User: The target is the DRBM domain of ribonuclease 3 from Carboxydothermus hydrogenoformans: DEKTTLQELLQKEKNNVLRYEILLEEGPPHQKIFTAGVIINDKLIATGRGKSKKEAEQEAAKKALELLKN

The starting nanobody, numbered sequentially along its chain, is: EVQLVESGGGLVQAGGSLRLSCAASGFTVSIKIMYWYRQAPGKEREWVAAITSDGRAYYADSVKGRFTISRDNSKNTVYLQMNSLKPEDTAVYYCNVAIFTGGGDLVDYWGQGTQVTVSS

Folding the sequences together gives this model.
Amino acid sequence: DEKTTLQELLQKEKNNVLRYEILLEEGPPHQKIFTAGVIINDKLIATGRGKSKKEAEQEAAKKALELLKN
Amino acid sequence: EVQLVESGGGLVQAGGSLRLSCAASGFTVSIKIMYWYRQAPGKEREWVAAITSDGRAYYADSVKGRFTISRDNSKNTVYLQMNSLKPEDTAVYYCNVAIFTGGGDLVDYWGQGTQVTVSS
Repeated sequence: DEKTTLQELLQKEKNNVLRYEILLEEGPPHQKIFTAGVIINDKLIATGRGKSKKEAEQEAAKKALELLKN
Repeated sequence: EVQLVESGGGLVQAGGSLRLSCAASGFTVSIKIMYWYRQAPGKEREWVAAITSDGRAYYADSVKGRFTISRDNSKNTVYLQMNSLKPEDTAVYYCNVAIFTGGGDLVDYWGQGTQVTVSS
């Protein structure tokens, strides 16, 4: 679970504040695509898209985890 | 090492246009969220625009519709096209990225900035 993994990694850092935000909703009501952002210390770090808010947030967390590996 | 170098600033009359460039090295711009900020004399640095890894662009309300952020991945460069410039846009413009370092620290890197002066 990418969101849980990201939270655990950031818990090792003092003063990191992790939150998610839905940045955009696109498409008709029955086929919406959501864009979520991972925000750390008030800075947008990664985004992800999905067919639900949960999926979009998980994709954004996956992107943030990939950035940590680099 | 991580470096950001802005260019393209100058003196322009109100209503004019300028295109800023930010050449990046030490990382790949296409996988990061890249930012433009600006700082006018006597004011705090403020966010202007961002481009995400998937290419979506976001703007502060004060520049929406007039500025366009873009990138050229083959040149590892980010641009800010500034149209319909106003005296209020006068500032030093900075390119910015935040990168995770060892131990999970998130570190901001800034260029030295490029001056944009808009005369009436």

Expert: Every structure and binding outcome here is a model's prediction, with nothing measured in an assay.

User: The first step changes binder Ile33 to Val and Tyr58 to Trp. Ile33 rests on target Leu44, Ile45 and Ala46, and Tyr58 on target Leu23. What happens?

Expert: The design ranks higher and becomes the parent, the base for further substitutions. Val33 keeps target Leu44 and Ile45 but leaves Ala46, Trp58 stays on Leu23, and binder Arg56 gains target Leu24. A snugger fit at 33 or a broader ring at 58 could help, but their effects cannot be separated here.

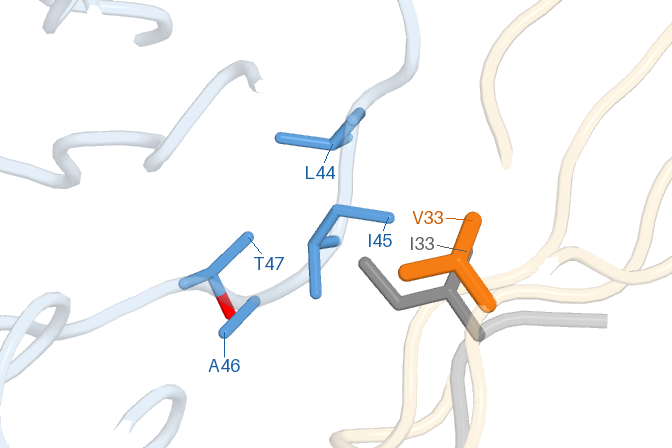
Ile33 to Val beside target Leu44, Ile45, Ala46 and Thr47, with the old side chain gray, the new one orange and target residues blue. The close-ups each come from a single predicted structure, whose polar contacts are dashed; the text follows the consensus of the predictions, so the two can differ.

User: What about Asp54 to Asn in CDR2? The aspartate only grazes target Thr47.

Expert: It ranks far lower, so Asp54 stays. The model cannot place this variant with confidence. The negative charge may matter, but so faint a contact does not explain the drop.

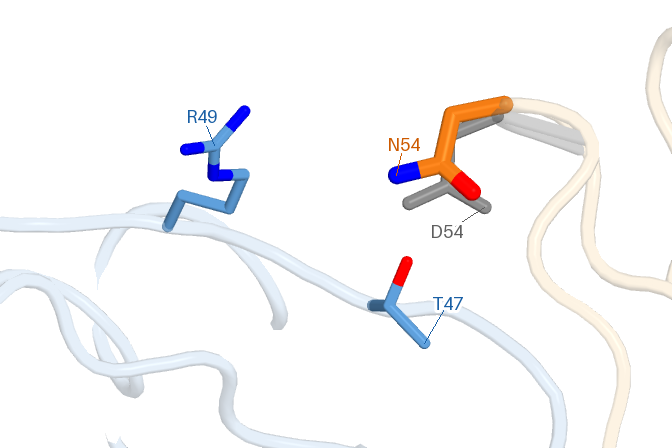
Asp54 to Asn, overlaid on the parent's pose, near target Thr47 and Arg49.

User: In CDR1, Lys32 lies against target Leu67. How does Lys32 to Tyr fare?

Expert: By the model, it is more likely to bind, and it becomes the parent. Tyr32 meets the same leucine, probably offering it a broader nonpolar face than flexible lysine does.

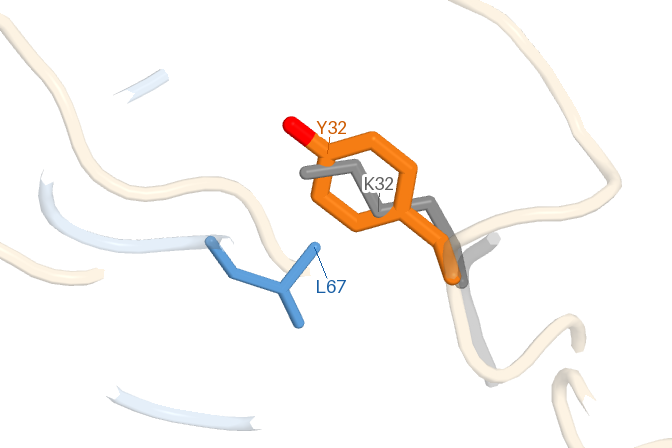
Lys32 to Tyr beside target Leu67.

User: Next is binder Tyr35 to Phe. The tyrosine touches target Lys43 and hydrogen-bonds to the backbone of Leu44.

Expert: This ranks higher and is carried forward. Phe35 gives up the hydrogen bond and sits against both target residues. Perhaps that bond does not repay the cost of taking the hydroxyl out of water.

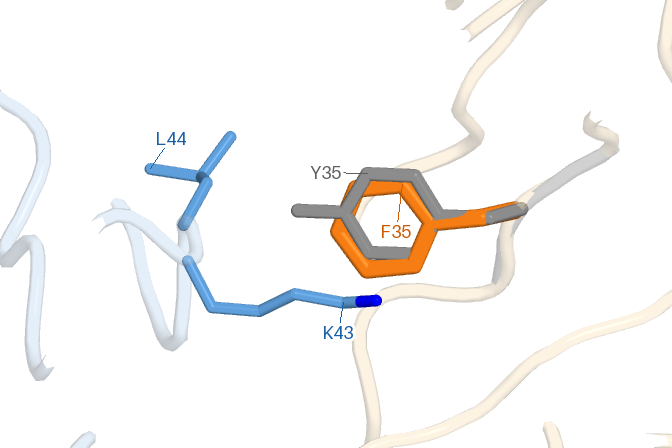
Tyr35 to Phe with target Lys43 and Leu44.

User: And Phe100 to Met in CDR3? The ring now sits among target Leu10, Ile40, Leu67 and Leu68.

Expert: The variant ranks lower, and the parent keeps Phe100. Methionine retains only target Leu68, suggesting that a slender chain cannot span this hydrophobic patch as the ring does.

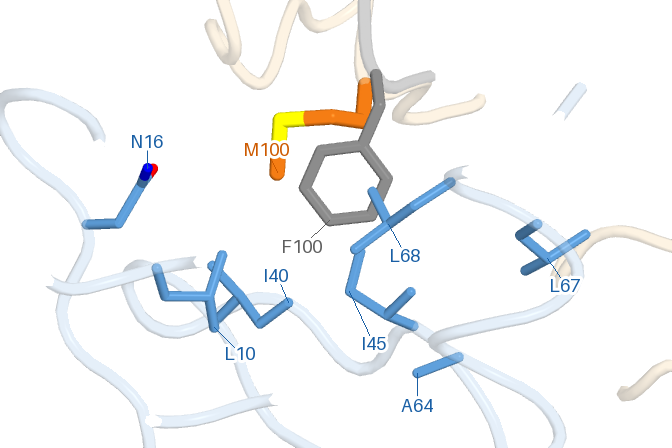
Phe100 to Met amid target residues including Leu10, Ile40, Leu67 and Leu68.

User: Binder Asp108 forms a salt bridge with target Lys43. What does Asp108 to Glu do?

Expert: The ranking is about level, so Asp108 remains. Glutamate keeps the bridge and also leans against the lysine. Charge seems to matter more here than length.

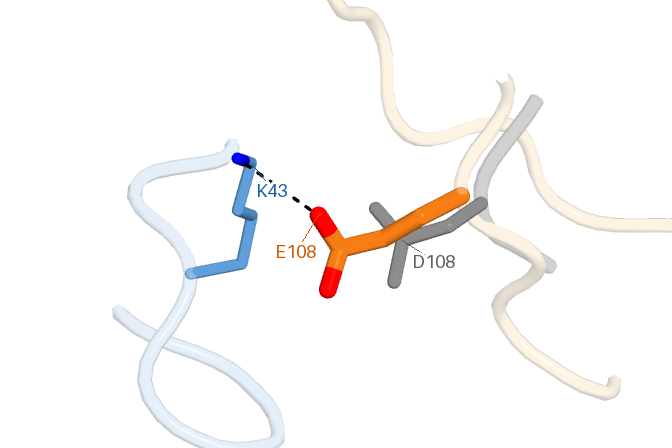
Asp108 to Glu beside target Lys43.

User: Suppose the binder reverts Tyr32 to Lys, where the ring touches target Leu67.

Expert: That design is far less likely to bind, by the model, and is dropped. Lys32 still reaches Leu67, but binder Ile31 loses that leucine, and binder Gly104 loses its backbone hydrogen bond to target Asn16. The ring may therefore steady the binder well beyond its own contact.

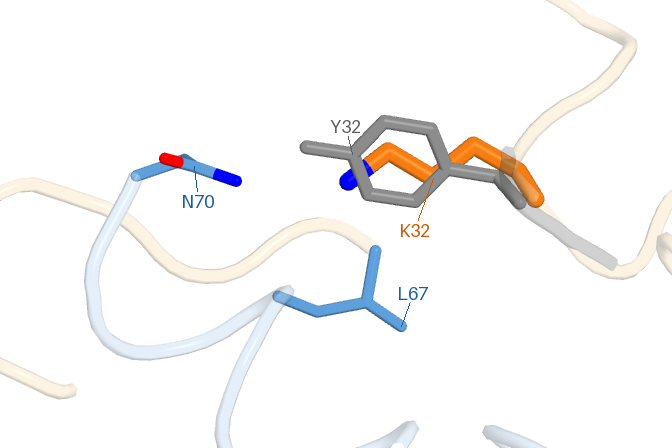
Tyr32 to Lys near target Leu67 and Asn70.

User: What of Gly104 to Ala in CDR3, where the backbone hydrogen-bonds to target Asn16?

Expert: Alanine ranks higher and joins the parent. It preserves the bond and adds contact with target Leu10. Its methyl group probably fills a small space, and it may also stiffen the loop.

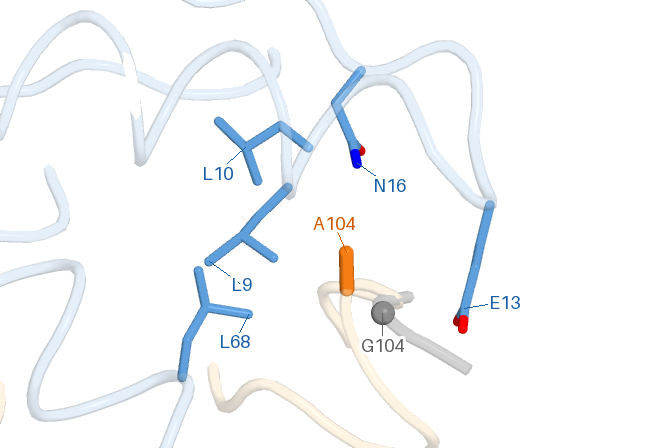
Gly104 to Ala with target Leu9, Leu10, Glu13, Asn16 and Leu68.

User: Binder Tyr32 still rests on target Leu67. How about Tyr32 to Trp?

Expert: There is little change in rank, and Tyr32 is retained. Tryptophan covers the same leucine, so tyrosine apparently supplies enough aromatic surface already.

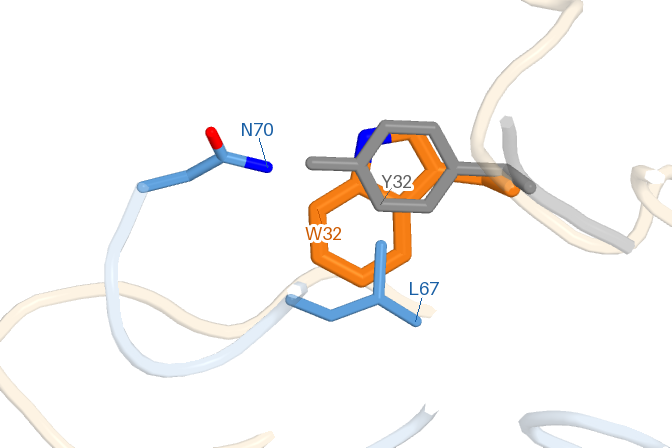
Tyr32 to Trp near target Leu67 and Asn70.

User: In CDR2, Thr52 touches target Thr47. What follows from Thr52 to Pro?

Expert: By the model, it is about as likely to bind as the parent, which stays. Pro52 keeps the contact, suggesting that the binder's hydroxyl there is dispensable. Elsewhere, binder Asp105 comes near the similarly charged target Glu13.

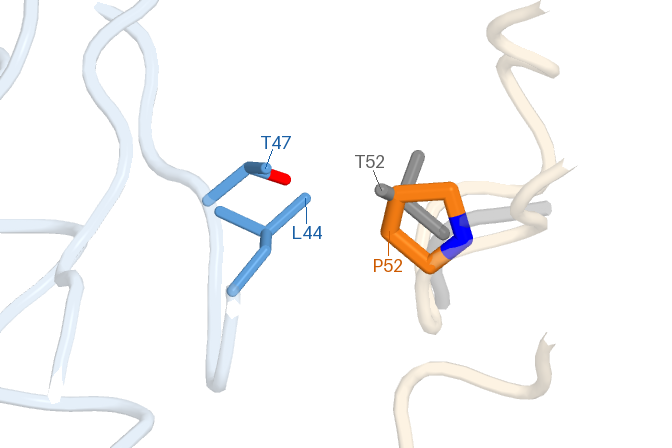
Thr52 to Pro with target Leu44 and Thr47.

User: Now take binder Phe100 to Tyr. The phenylalanine contacts target Leu10, Ile40, Leu67 and Leu68.

Expert: It ranks far lower and is set aside. No reliable pose emerges, so its contacts are unknown. A plausible cause is that the added hydroxyl finds neither room nor a polar partner among those hydrophobic side chains.

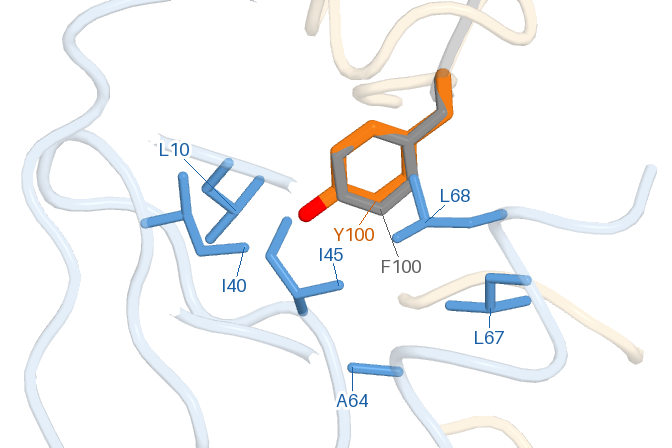
Phe100 to Tyr with target Leu10, Ile40, Ile45, Ala64, Leu67 and Leu68.

User: The parent's Asp105 makes a salt bridge with target Lys14. What happens with Asp105 to Leu?

Expert: The result ranks higher and is the new parent. The bridge goes, and Leu105 lies along target Glu13. An exposed salt bridge can be worth little, and leucine may gain by covering the glutamate's carbon chain without repelling its charge.

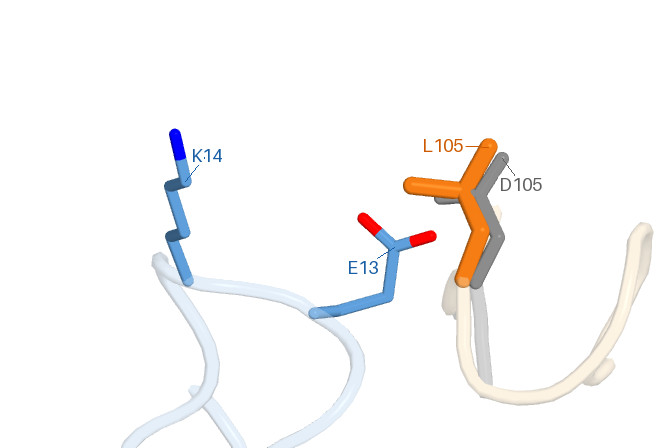
Asp105 to Leu beside target Glu13 and Lys14.

User: Binder Val33 sits on target Leu44 and Ile45. How does Val33 to Met compare?

Expert: Methionine ranks far lower, so valine stays. Met33 keeps those contacts and adds target Ala46, while binder Arg56 gains a hydrogen bond to target Thr35. These gains do not explain the fall, though a longer side chain may crowd the target's strand.

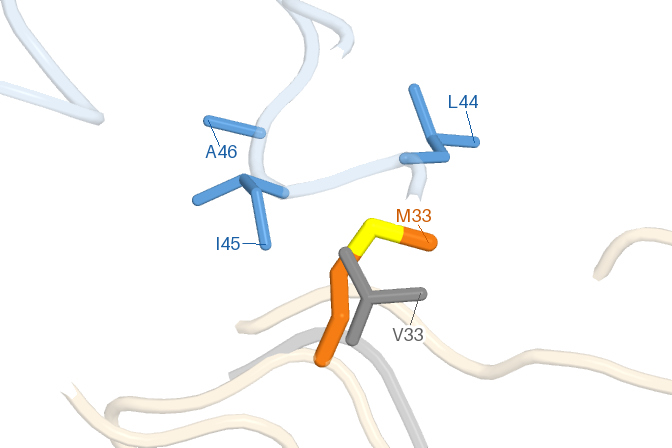
Val33 to Met against target Leu44, Ile45 and Ala46.

User: And binder Ala104 to His? The alanine now touches target Leu10 and Glu13, with its backbone bonded to Asn16.

Expert: Binding is less likely, by the model, and Ala104 is kept. His104 holds on to target Glu13 and Asn16 but loses Leu10, and binder Leu105 comes away from Glu13. Histidine is probably too bulky or polar for a space that suits a methyl group.

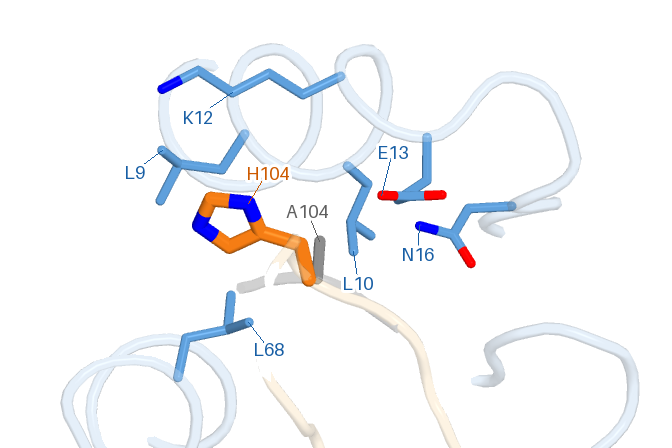
Ala104 to His among target residues including Leu10, Glu13 and Asn16.

User: What about binder Leu105 to Met, where leucine lies along target Glu13?

Expert: The two rank about equally, leaving the parent unchanged. Methionine makes the same contact, so either nonpolar chain seems to serve.

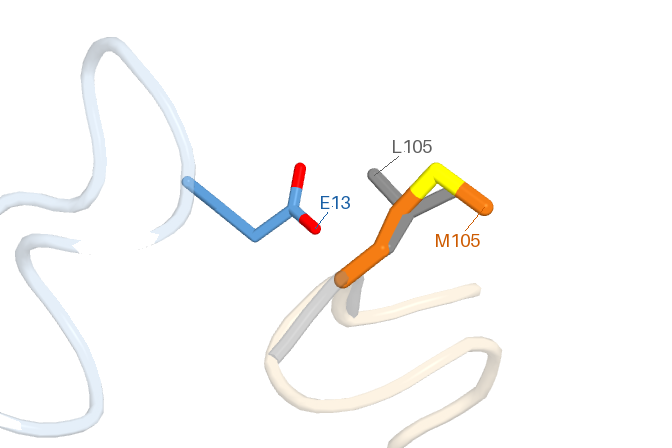
Leu105 to Met beside target Glu13.

User: This step pairs binder Val33 to Ile with Leu106 to Met. Val33 touches target Leu44 and Ile45, and Leu106 touches target Ile40 and Ile45.

Expert: Together they rank lower, and neither is kept. Ile33 adds target Ala46, and Met106 adds target Asn41 and Lys43. However, binder Thr52 loses target Thr47, and binder Phe100 loses target Leu67. The new side chains may nudge the binder out of position, though neither can be blamed alone.

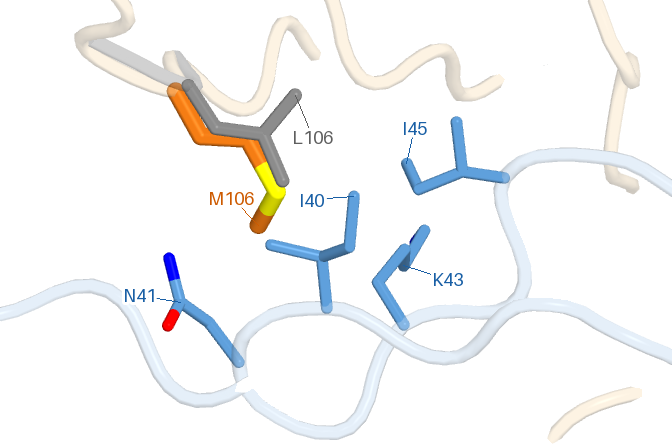
Leu106 to Met with target Ile40, Asn41, Lys43 and Ile45.

User: Which design is best overall?

Expert: The parent formed by Asp105 to Leu, which also carries Lys32 to Tyr, Ile33 to Val, Tyr35 to Phe, Tyr58 to Trp and Gly104 to Ala. It ranks far higher than the start, with a confidently predicted interface.

Its sequence is: EVQLVESGGGLVQAGGSLRLSCAASGFTVSIYVMFWYRQAPGKEREWVAAITSDGRAWYADSVKGRFTISRDNSKNTVYLQMNSLKPEDTAVYYCNVAIFTGGALLVDYWGQGTQVTVSS

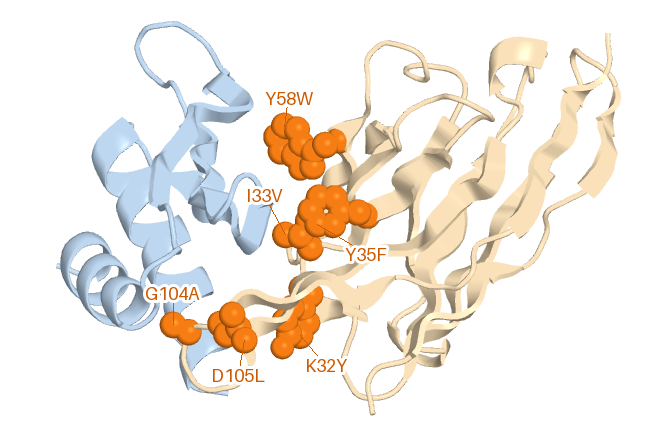
The final complex, with the target pale blue, the binder pale orange and side chains that differ from the start as orange spheres.

User: What does this target want from a binder?

Expert: The predictions favor nonpolar surfaces of well-matched size. Against the target's helices, that means binder Phe100 in the patch of Leu10, Leu67, Leu68 and neighboring Ile40, an aromatic ring at 32 on target Leu67, a small alanine at 104, and leucine or methionine at 105 beside target Glu13.

Along the strands, they favor compact Val33 and hydroxyl-free Phe35 over target Lys43 through Ile45. Binder Trp58 and Leu106 add packing, though their individual worth is untested. Target Lys43 is met by an acid at binder position 108 and hydrogen bonds from Tyr37 and Asn96, while binder Arg56 pairs with target Glu26.

On the binder, the predictions disfavor lysine at 32, methionine at 33, asparagine in place of Asp54, methionine or tyrosine at 100, and histidine at 104. Extra contacts alone do not make a design rank higher.